# A nanobody against a Bradyrhizobium cupin domain

The target is a cupin domain-containing protein from an unclassified Bradyrhizobium, and the sequence may cover just one domain of it.

Target sequence: MNLDRSVSLLSRAPVIRTDDPEAMEHALRTVYGATGFAVTKADGFQGVGNYLQLTNIGLGFCAYGGARAVVKFPESDFARLQIGLKGSALTVLNRTAIAITERQSCIVAPGEPNRIVFEPGYEQLILRISARALEQTLTT

The binder is a 116-residue nanobody (VHH) that starts as: EVQLVESGGGLVQAGGSLGLSCSASGLTFILALMGWYRQAPGKQREFVARIYFGGVTEYADTVKGRFTISRDNAKNTVYLQMNSLKPEDTAVYYCSSEDPYEEDYWGQGTLVTVSS

Structure prediction before any mutation:
């Protein structure tokens, strides 16, 4: 979201805009492939999810407003490039935790399940890249 | 082993100020969510303040404008500056932590008594 304007990224590809965490969980499960969602600080929850599927790349935007949230993802056939647009989050893989900020992005390879801990105000762009497309890119 | 050790509690008159600190060890402090809770006699433990690893802060409505949470990542220490204290702030204050793996840790507490 641009700091000077109230426009979410990928706003022309909306999936959900809600103040109801249960509705957000449903969208996360059905569109983003999440296996779990919890809002641990509900004050200021405002869920926004946008998603655009291209041939080999899915582009997702997620934000939860002023709420802290945890999202769990299963083992999958695609990599996730996590780009922090605003604020901070943690990606947790087994016993490894990686901070995501405006200055630090993270790639989660296909494989083991992970979870993302969104601090209040965090906004994220996720690129979902099939394992096949990722291998082509790295080898060319 | 994770250890959280509070200090700075004591007796203070209403309208006064008191600073608490909590030294943390055995955790990845810079990624931890740190907080303060309190429990008055005969009451349930209640949230006071928290500070996220990214620096965002949150406060209970009853302390907003009077209390300030901060952290010093170099010293692995979280602070609670309490100003304009009231008798209803009398409680045992507990430092809390949630590490990146969402395990909760608690200190043993420090007593703050605010007299009229």
């Amino acid at each position: 979201m641009n700091l000077d304007r109230s426009v979410s990224l990928l706003s022309r590809a909306p999936v959900i805009r809600t103040d109801d965490p249960e509705a957000m969980e449903h969208a996360l499960r059905t569109v983003y492939g999440a296996t779990g969602f919890a809002v641990t600080k509900a004050d200021g929850f405002q869920g926004v999810g946008n998603y655009l599927q291209l041939t080999n790349i899915g582009l997702g935007f997620c934000a939860y407003g002023g709420a802290r949230a945890v999202v769990k993802f299963p083992e999958s056939d695609f990599a996730r490039l996590q780009i922090g647009l605003k604020g901070s989050a943690l990606t947790v893989l087994n016993r490894t935790a990686i901070a995501i900020t405006e200055r630090q992005s993270c790639i989660v390879a296909p494989g083991e399940p992970n979870r993302i801990v969104f601090e209040p105000g965090y906004e994220q762009l996720i690129l979902r890249i099939s394992a096949r497309a990722l291998e082509q890119t790295l080898t060319t | 082993e994770v250890q959280l050790v509070e200090s700075g509690g004591g007796l203070v008159q209403a309208g006064g100020s008191l600073g608490l600190s909590c030294s943390a060890s055995g955790l990845t402090f810079i990624l931890a969510l740190m907080g303060w809770y309190r429990q008055a006699p005969g009451k349930q433990r209640e949230f006071v303040a928290r500070i996220y690893f990214g620096g965002v802060t949150e406060y209970a409505d009853t302390v907003k404008g009077r209390f300030t949470i901060s952290r010093d990542n170099a010293k692995n220490t979280v602070y609670l500056q309490m100003n304009s204290l009231k008798p209803e702030d009398t409680a045992v204050y507990y430092c809390s932590s949630e590490d990146p793996y969402e395990e909760d840790y608690w200190g043993q507490g420090t007593l703050v008594t605010v007299s009229s």

The site lies mostly on strands of the target. It combines nonpolar residues (A89, L90, V92, A97, A99) with basic ones (K41, R68, R115), while loops contribute S88, R95, E119 and P120. Numbering is sequential along each chain and follows no antibody scheme.

All structures and outcomes here come from computational prediction, with no assay behind them. Each step makes one or more substitutions in the best design so far, called the reference.

## Loop contacts around target L90 and V92

Problem 1: Which direction does predicted binding move with L31I in CDR1?

Solution: Sharply downward. Binder L31 rests against target L90, whereas the variant cannot be placed reliably. Isoleucine is just as large and similarly nonpolar but branches nearer the backbone, so shape probably matters here. L31 stays.

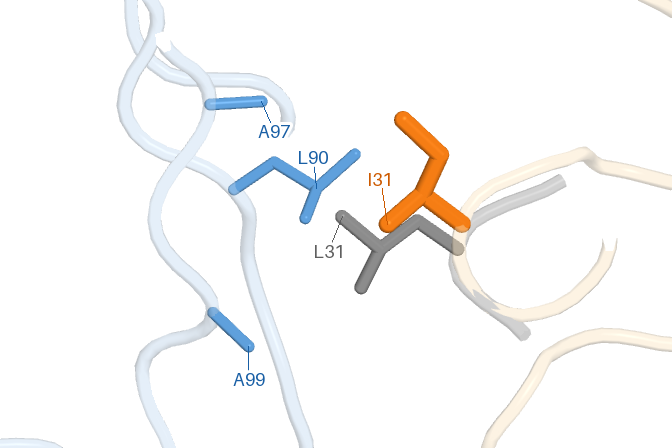
L31I is laid onto the earlier pose near target L90, A97 and A99, with the old side chain gray, the new one orange and target residues blue. Throughout, dashed lines are the polar contacts of just the one model drawn; the text goes by what most predictions agree on, which may be fewer bonds.

Problem 2: Does Y101F in CDR3 favour predicted binding or disfavour it?

Solution: It favours it. Binder Y101 lies against target V92 and R95 and hydrogen-bonds to the backbone of R95 and T96. Phenylalanine gives up those bonds but packs against all three residues, and binder E98 gains a salt bridge to target K41. The ring appears to matter more than the hydroxyl. Y101F joins the reference.

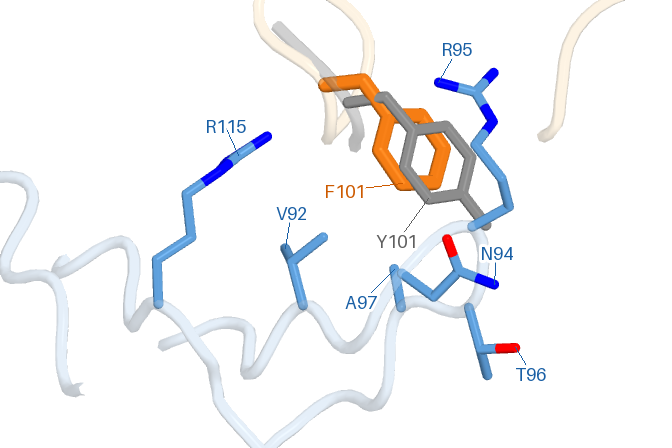
Y101F is shown with target V92, R95, T96 and A97.

Problem 3: With F53M in CDR2, is the binder expected to become less sticky toward the target?

Solution: Yes, far less sticky in the prediction. Binder F53 covers target S88, A89, L90, A99 and E119 and makes a backbone hydrogen bond to E119. With methionine, no dependable complex emerges. A flexible chain may be a poor stand-in for a broad, rigid ring. F53 stays.

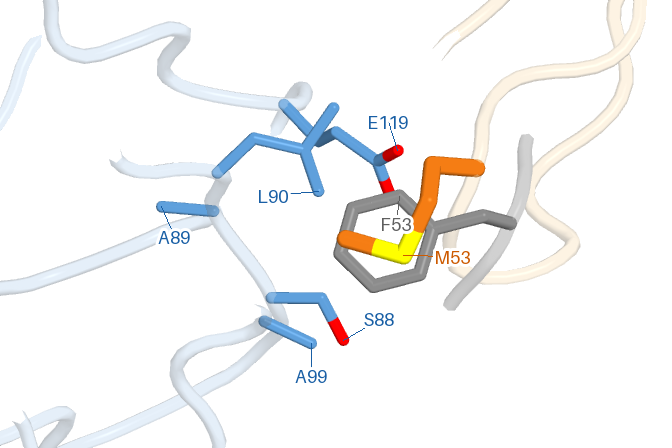
F53M is shown with target S88, A89, L90, A99 and E119.

## The CDR2 flank and the CDR3 loop

Problem 4: Does L33W+R50H+Y52R, spanning CDR1 and CDR2, outperform the reference at predicted binding?

Solution: No, it underperforms badly and is dropped. In the reference, binder L33 grazes target K41 and R68, binder R50 lies against K41, and binder Y52 meets target R68, E119 and P120. The variant has no trustworthy placement. A new arginine beside R68 could be repelled, but the three effects cannot be separated.

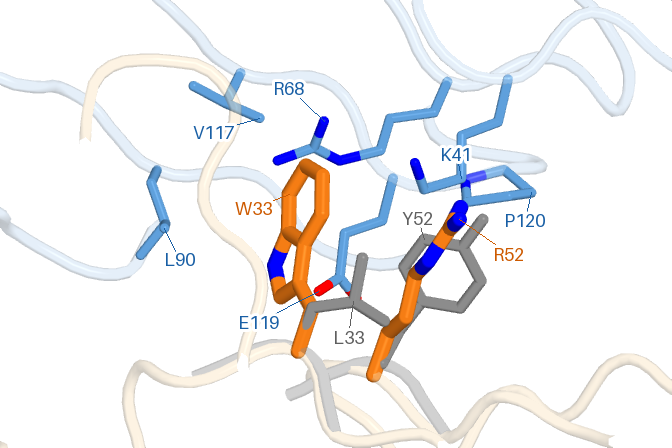
Y52R and L33W are laid onto the earlier pose near target K41, R68, E119 and P120.

Problem 5: Which way does modelled binding move with P100L in CDR3?

Solution: Downward. Binder P100 touches target L90 in this reference, while leucine touches A97 instead. Both make a backbone hydrogen bond to target R115. The contacts do little to explain the decline, though proline may help by stiffening the loop. P100 stays.

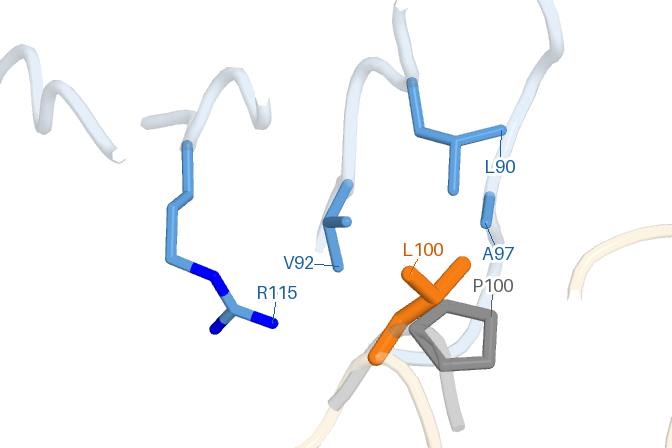
P100L is shown with target L90, V92, A97 and R115.

Problem 6: Is F101D in CDR3 predicted to favour binding or disfavour it?

Solution: It disfavours it strongly. Binder F101 sits on target V92, R95 and T96, and with aspartate the nanobody's position becomes uncertain. A short, charged side chain covers less surface and is costly to remove from water, which probably suits V92 poorly. F101 stays.

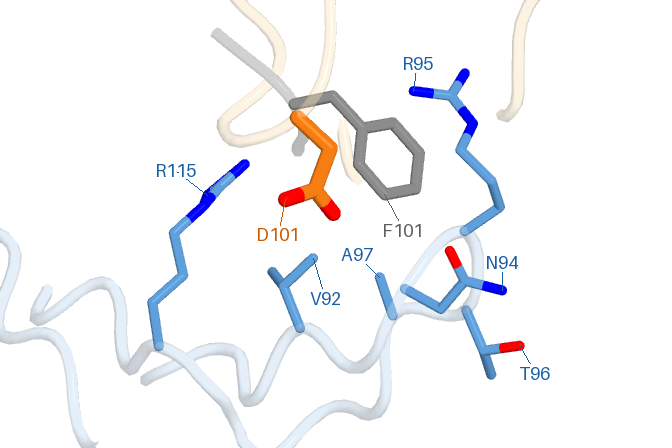
F101D is laid onto the earlier pose near target V92, R95 and T96.

Problem 7: With R50L in CDR2, does the modelled binder become less sticky?

Solution: Yes, much less. Binder R50 packs against target K41 despite their like charges. Leucine removes that apparent repulsion, yet yields no reliable complex. The contacts leave this unexplained, but they caution against treating every like-charged pair as a defect. R50 stays.

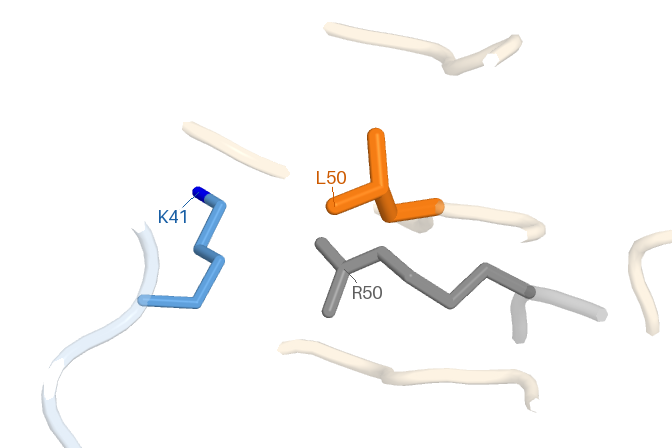
R50L is shown with target K41.

Problem 8: Is Y52G+F101A+E102R, across CDR2 and CDR3, predicted to outperform the reference?

Solution: No, it falls far short and is discarded. Binder Y52 loses the ring that meets target R68, E119 and P120, and binder F101 loses the one that meets target V92, R95 and T96. Binder E102 has no stable contact in this reference. The variant cannot be placed with confidence, plausibly because both rings are gone, although the charge reversal may contribute.

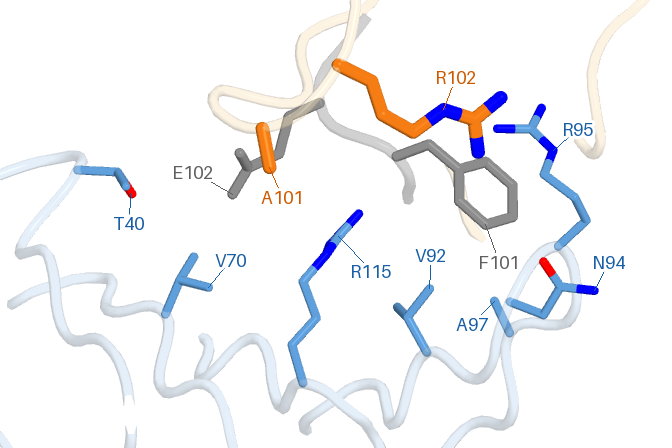
F101A and E102R are laid onto the earlier pose near target V70, V92, R95 and R115.

## Around target K41 and R115

Problem 9: Which direction does computed binding take with I30S+A32S+E58D, in CDR1 and CDR2?

Solution: Upward. Binder positions 30 and 32 make no lasting target contact before or after. Binder E58 only brushes target G66 and P120, whereas the shorter D58 packs against target K41 and forms a salt bridge with it. Meanwhile, binder E98 loses its bridge to K41, and binder E102 gains packing and a bridge with target R115. The rearranged charge pairs may help, but no single substitution can take the credit. All three enter the reference.

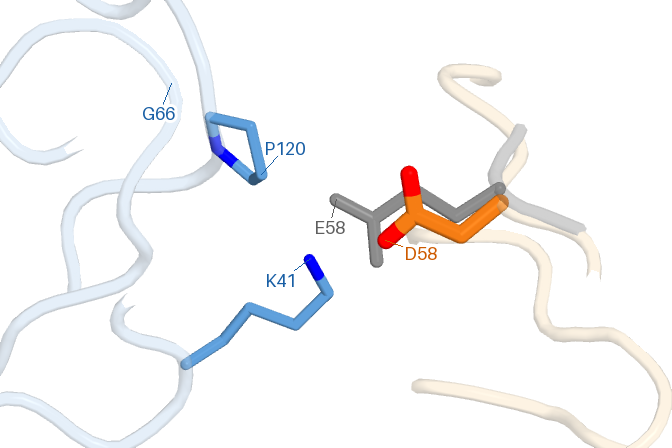
E58D is shown with target K41, G66 and P120.

Problem 10: Does E102G in CDR3 favour modelled binding or disfavour it?

Solution: It favours it. Binder E102 packs against target R115 and forms a salt bridge with it, while glycine hardly reaches that residue. These lost contacts do not explain the gain. An exposed salt bridge can be worth little, and glycine may let the loop settle more comfortably. E102G is carried forward.

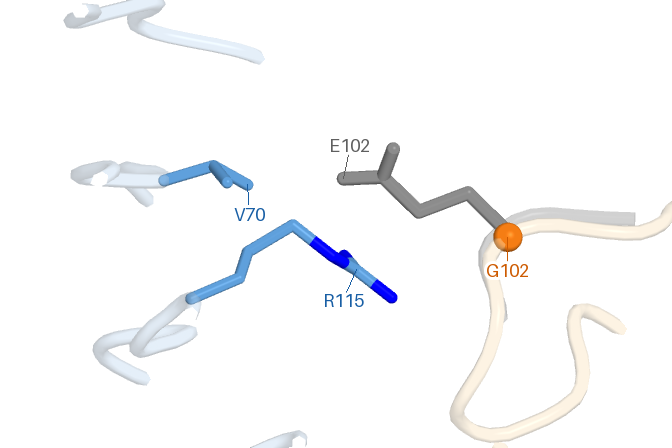
E102G is shown with target V70 and R115.

## The patches around target E119 and V92

Problem 11: With Y52D+F101T+G102Y, in CDR2 and CDR3, is the binder predicted to become less sticky?

Solution: Yes, by a wide margin, so the reference stands. Binder Y52 contacts target R68, E119 and P120, binder F101 now spans target V92, R95, T96 and A97, and binder G102 skims target R115. The variant has no credible docking position. Lost ring packing, an acid near E119 and added bulk at 102 are all possible causes.

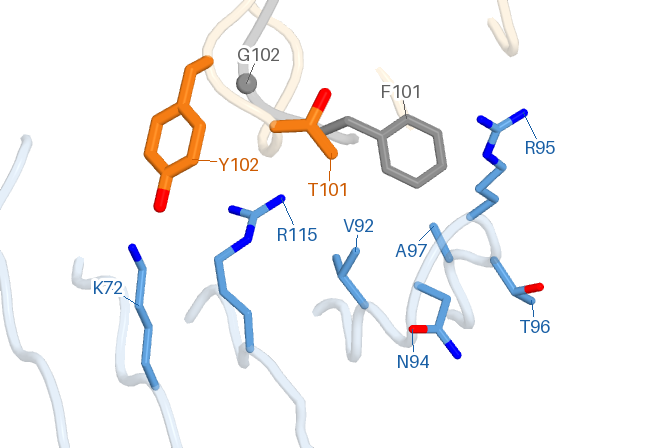
F101T and G102Y are laid onto the earlier pose near target V92, R95, A97 and R115.

Problem 12: Does F53L in CDR2 outperform the reference at computed binding?

Solution: No, it underperforms greatly. Leucine keeps contact with target L90 and E119, including the backbone hydrogen bond, but misses S88, A89 and A99. Binder V56 also comes away from target P120. Nonpolar character alone seems insufficient without the ring's reach. F53 stays.

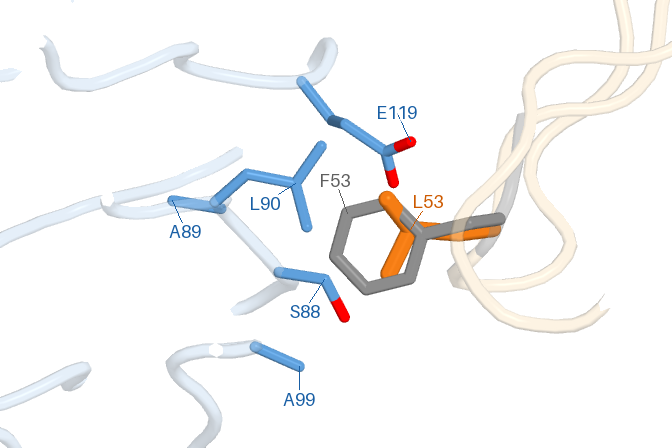
F53L is shown with target S88, A89, L90, A99 and E119.

Problem 13: Which direction does predicted binding move with F53N?

Solution: Steeply downward. Asparagine keeps the backbone hydrogen bond to target E119 and adds another hydrogen bond to it, but its packing shrinks to target L90 alone. The extra polar bond apparently cannot repay the lost coverage, and the reference is unchanged.

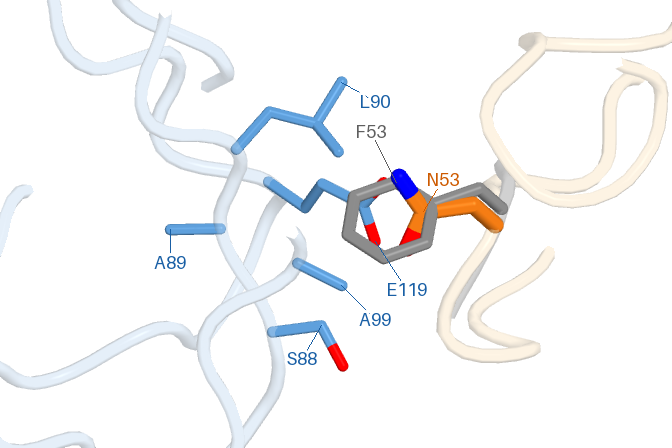
F53N is shown with target S88, A89, L90, A99 and E119.

Problem 14: Does L31Y+F53W+G55R, in CDR1 and CDR2, favour predicted binding or disfavour it?

Solution: It disfavours it heavily and is set aside. Binder Y31 keeps leucine's contacts with target L90 and A97 and adds A99. Binder W53 retains phenylalanine's contacts and adds a hydrogen bond to target E119. Against that, binder R55 loses glycine's faint touch on E119, and binder F101 leaves A97. These small losses do not account for so large a drop. Three larger side chains may strain the fit.

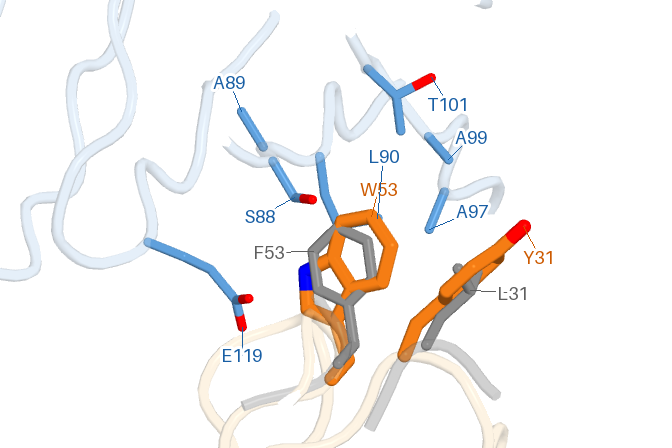
F53W and L31Y are shown with target L90, A97, A99 and E119.

Problem 15: With F53I+F101Q+G102Y, in CDR2 and CDR3, is the binder expected to be less sticky?

Solution: Yes, far less, and the reference stays. The substitutions remove binder F53's ring from the patch around target L90 and binder F101's ring from the patch around target V92. They also put a bulky residue where glycine skims target R115. No reliable complex is predicted, and although the missing rings are likely causes, neither is isolated here.

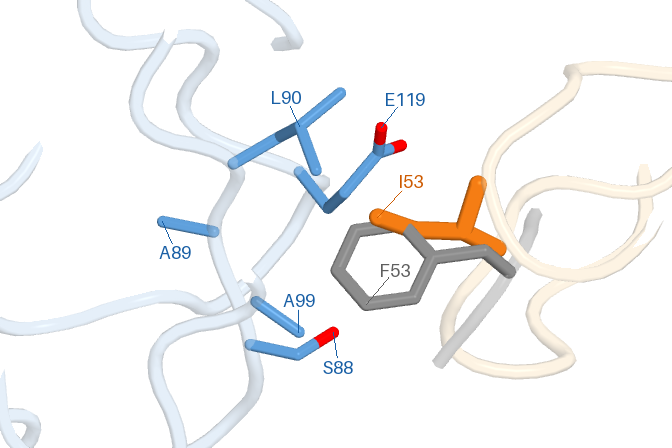
F53I is shown with target S88, A89, L90, A99 and E119.

Problem 16: Does F53W alone outperform the reference at modelled binding?

Solution: No, it underperforms. Tryptophan packs against target A89, L90, V117 and E119 and hydrogen-bonds to S88, but loses A99 and the backbone bond to E119. Binder V56 and P100 gain contacts with target E119 and L90 respectively, while binder F101 loses target A97. The decline is milder than with the nonaromatic replacements, suggesting that a ring suits this patch but a larger one shifts the fit. F53 stays.

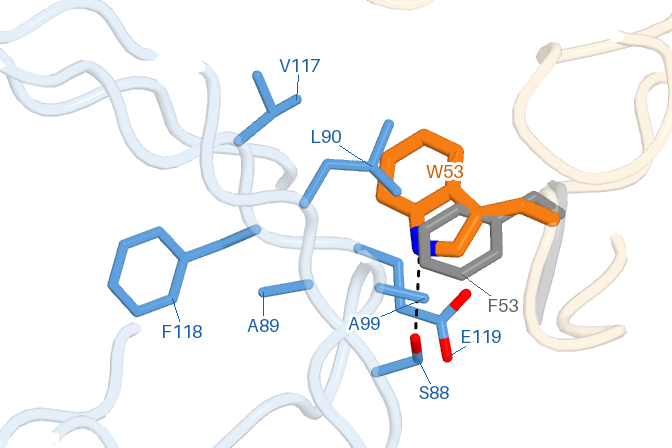
F53W is shown with target S88, A89, L90, A99, V117 and E119.

Problem 17: Which way does computed binding move with F53V?

Solution: Far downward. Valine reaches only L90 and E119 of the target patch that phenylalanine covers, and binder G54 loses its backbone hydrogen bond to E119. New contacts from binder L33 to target R68 and from binder Y52 to target K41 do not compensate. Valine is probably too small, and it is not kept.

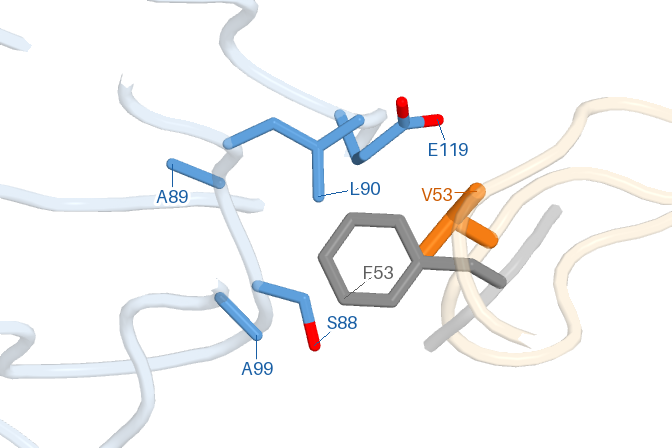
F53V is shown with target S88, A89, L90, A99 and E119.

Problem 18: In the current reference, does F101D favour predicted binding or disfavour it?

Solution: It disfavours it. Binder F101 lies across target V92, R95, T96 and A97, whereas aspartate only grazes target V92 and R115. The penalty is smaller than in step 6, perhaps because the substitutions adopted since then steady the rest of the interface. F101 stays.

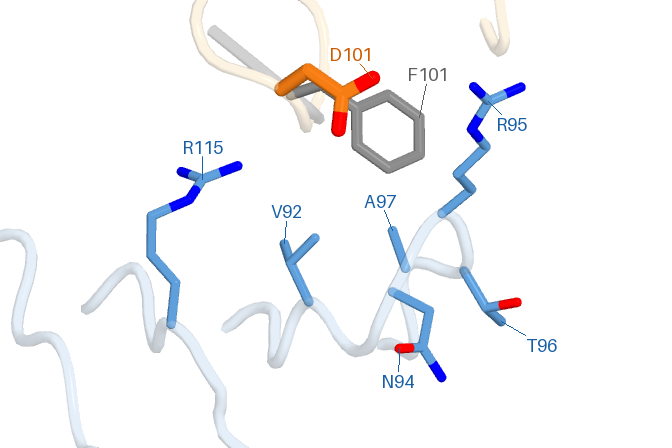
F101D is shown with target V92, R95, T96, A97 and R115.

## The interface as a whole

The best design carries I30S+A32S+E58D+Y101F+E102G. Its predicted binding is far better than that of the starting design, and its interface is modelled with confidence.

Final sequence: EVQLVESGGGLVQAGGSLGLSCSASGLTFSLSLMGWYRQAPGKQREFVARIYFGGVTDYADTVKGRFTISRDNAKNTVYLQMNSLKPEDTAVYYCSSEDPFGEDYWGQGTLVTVSS

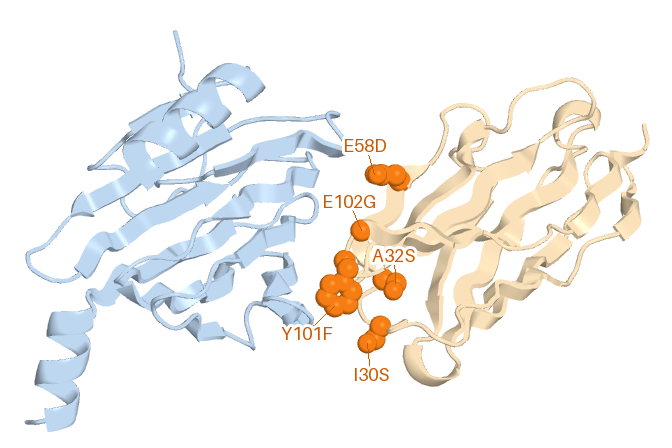
The whole final complex shows the target in pale blue and the binder in pale orange, with side chains that differ from the start as orange spheres.

The predictions favour an interface carried by two binder phenylalanines. F53 covers target S88, A89, L90, A99 and E119. Methionine, leucine, asparagine and valine all fare far worse there, and tryptophan also falls short. F101 covers target V92, R95, T96 and A97, where a plain ring is preferred to tyrosine or aspartate.

Around these, the favoured binder keeps leucine at 31 against target L90 and A97, and proline at 100 against A97. Backbone hydrogen bonds link binder F53 and G54 to target E119, and binder P100 to target R115. Binder Y52 meets target R68, E119 and P120, though it is only ever changed alongside other positions. Binder V56 on target P120 and the salt bridge from binder E98 to target R68 complete the interface, with neither tested by substitution.

Charge pairing is a less dependable guide. The predictions prefer glycine to a salt-bridging glutamate at binder position 102, and arginine to leucine at 50 despite a nearby like charge. Binder S30, S32 and D58 are supported only as a group, and the D58 bridge is not among the final contacts. Overall, the predictions argue against shrinking the rings at 53 and 101 or making them polar, moving the branch point at 31, and trading a close nonpolar fit for extra hydrogen bonds.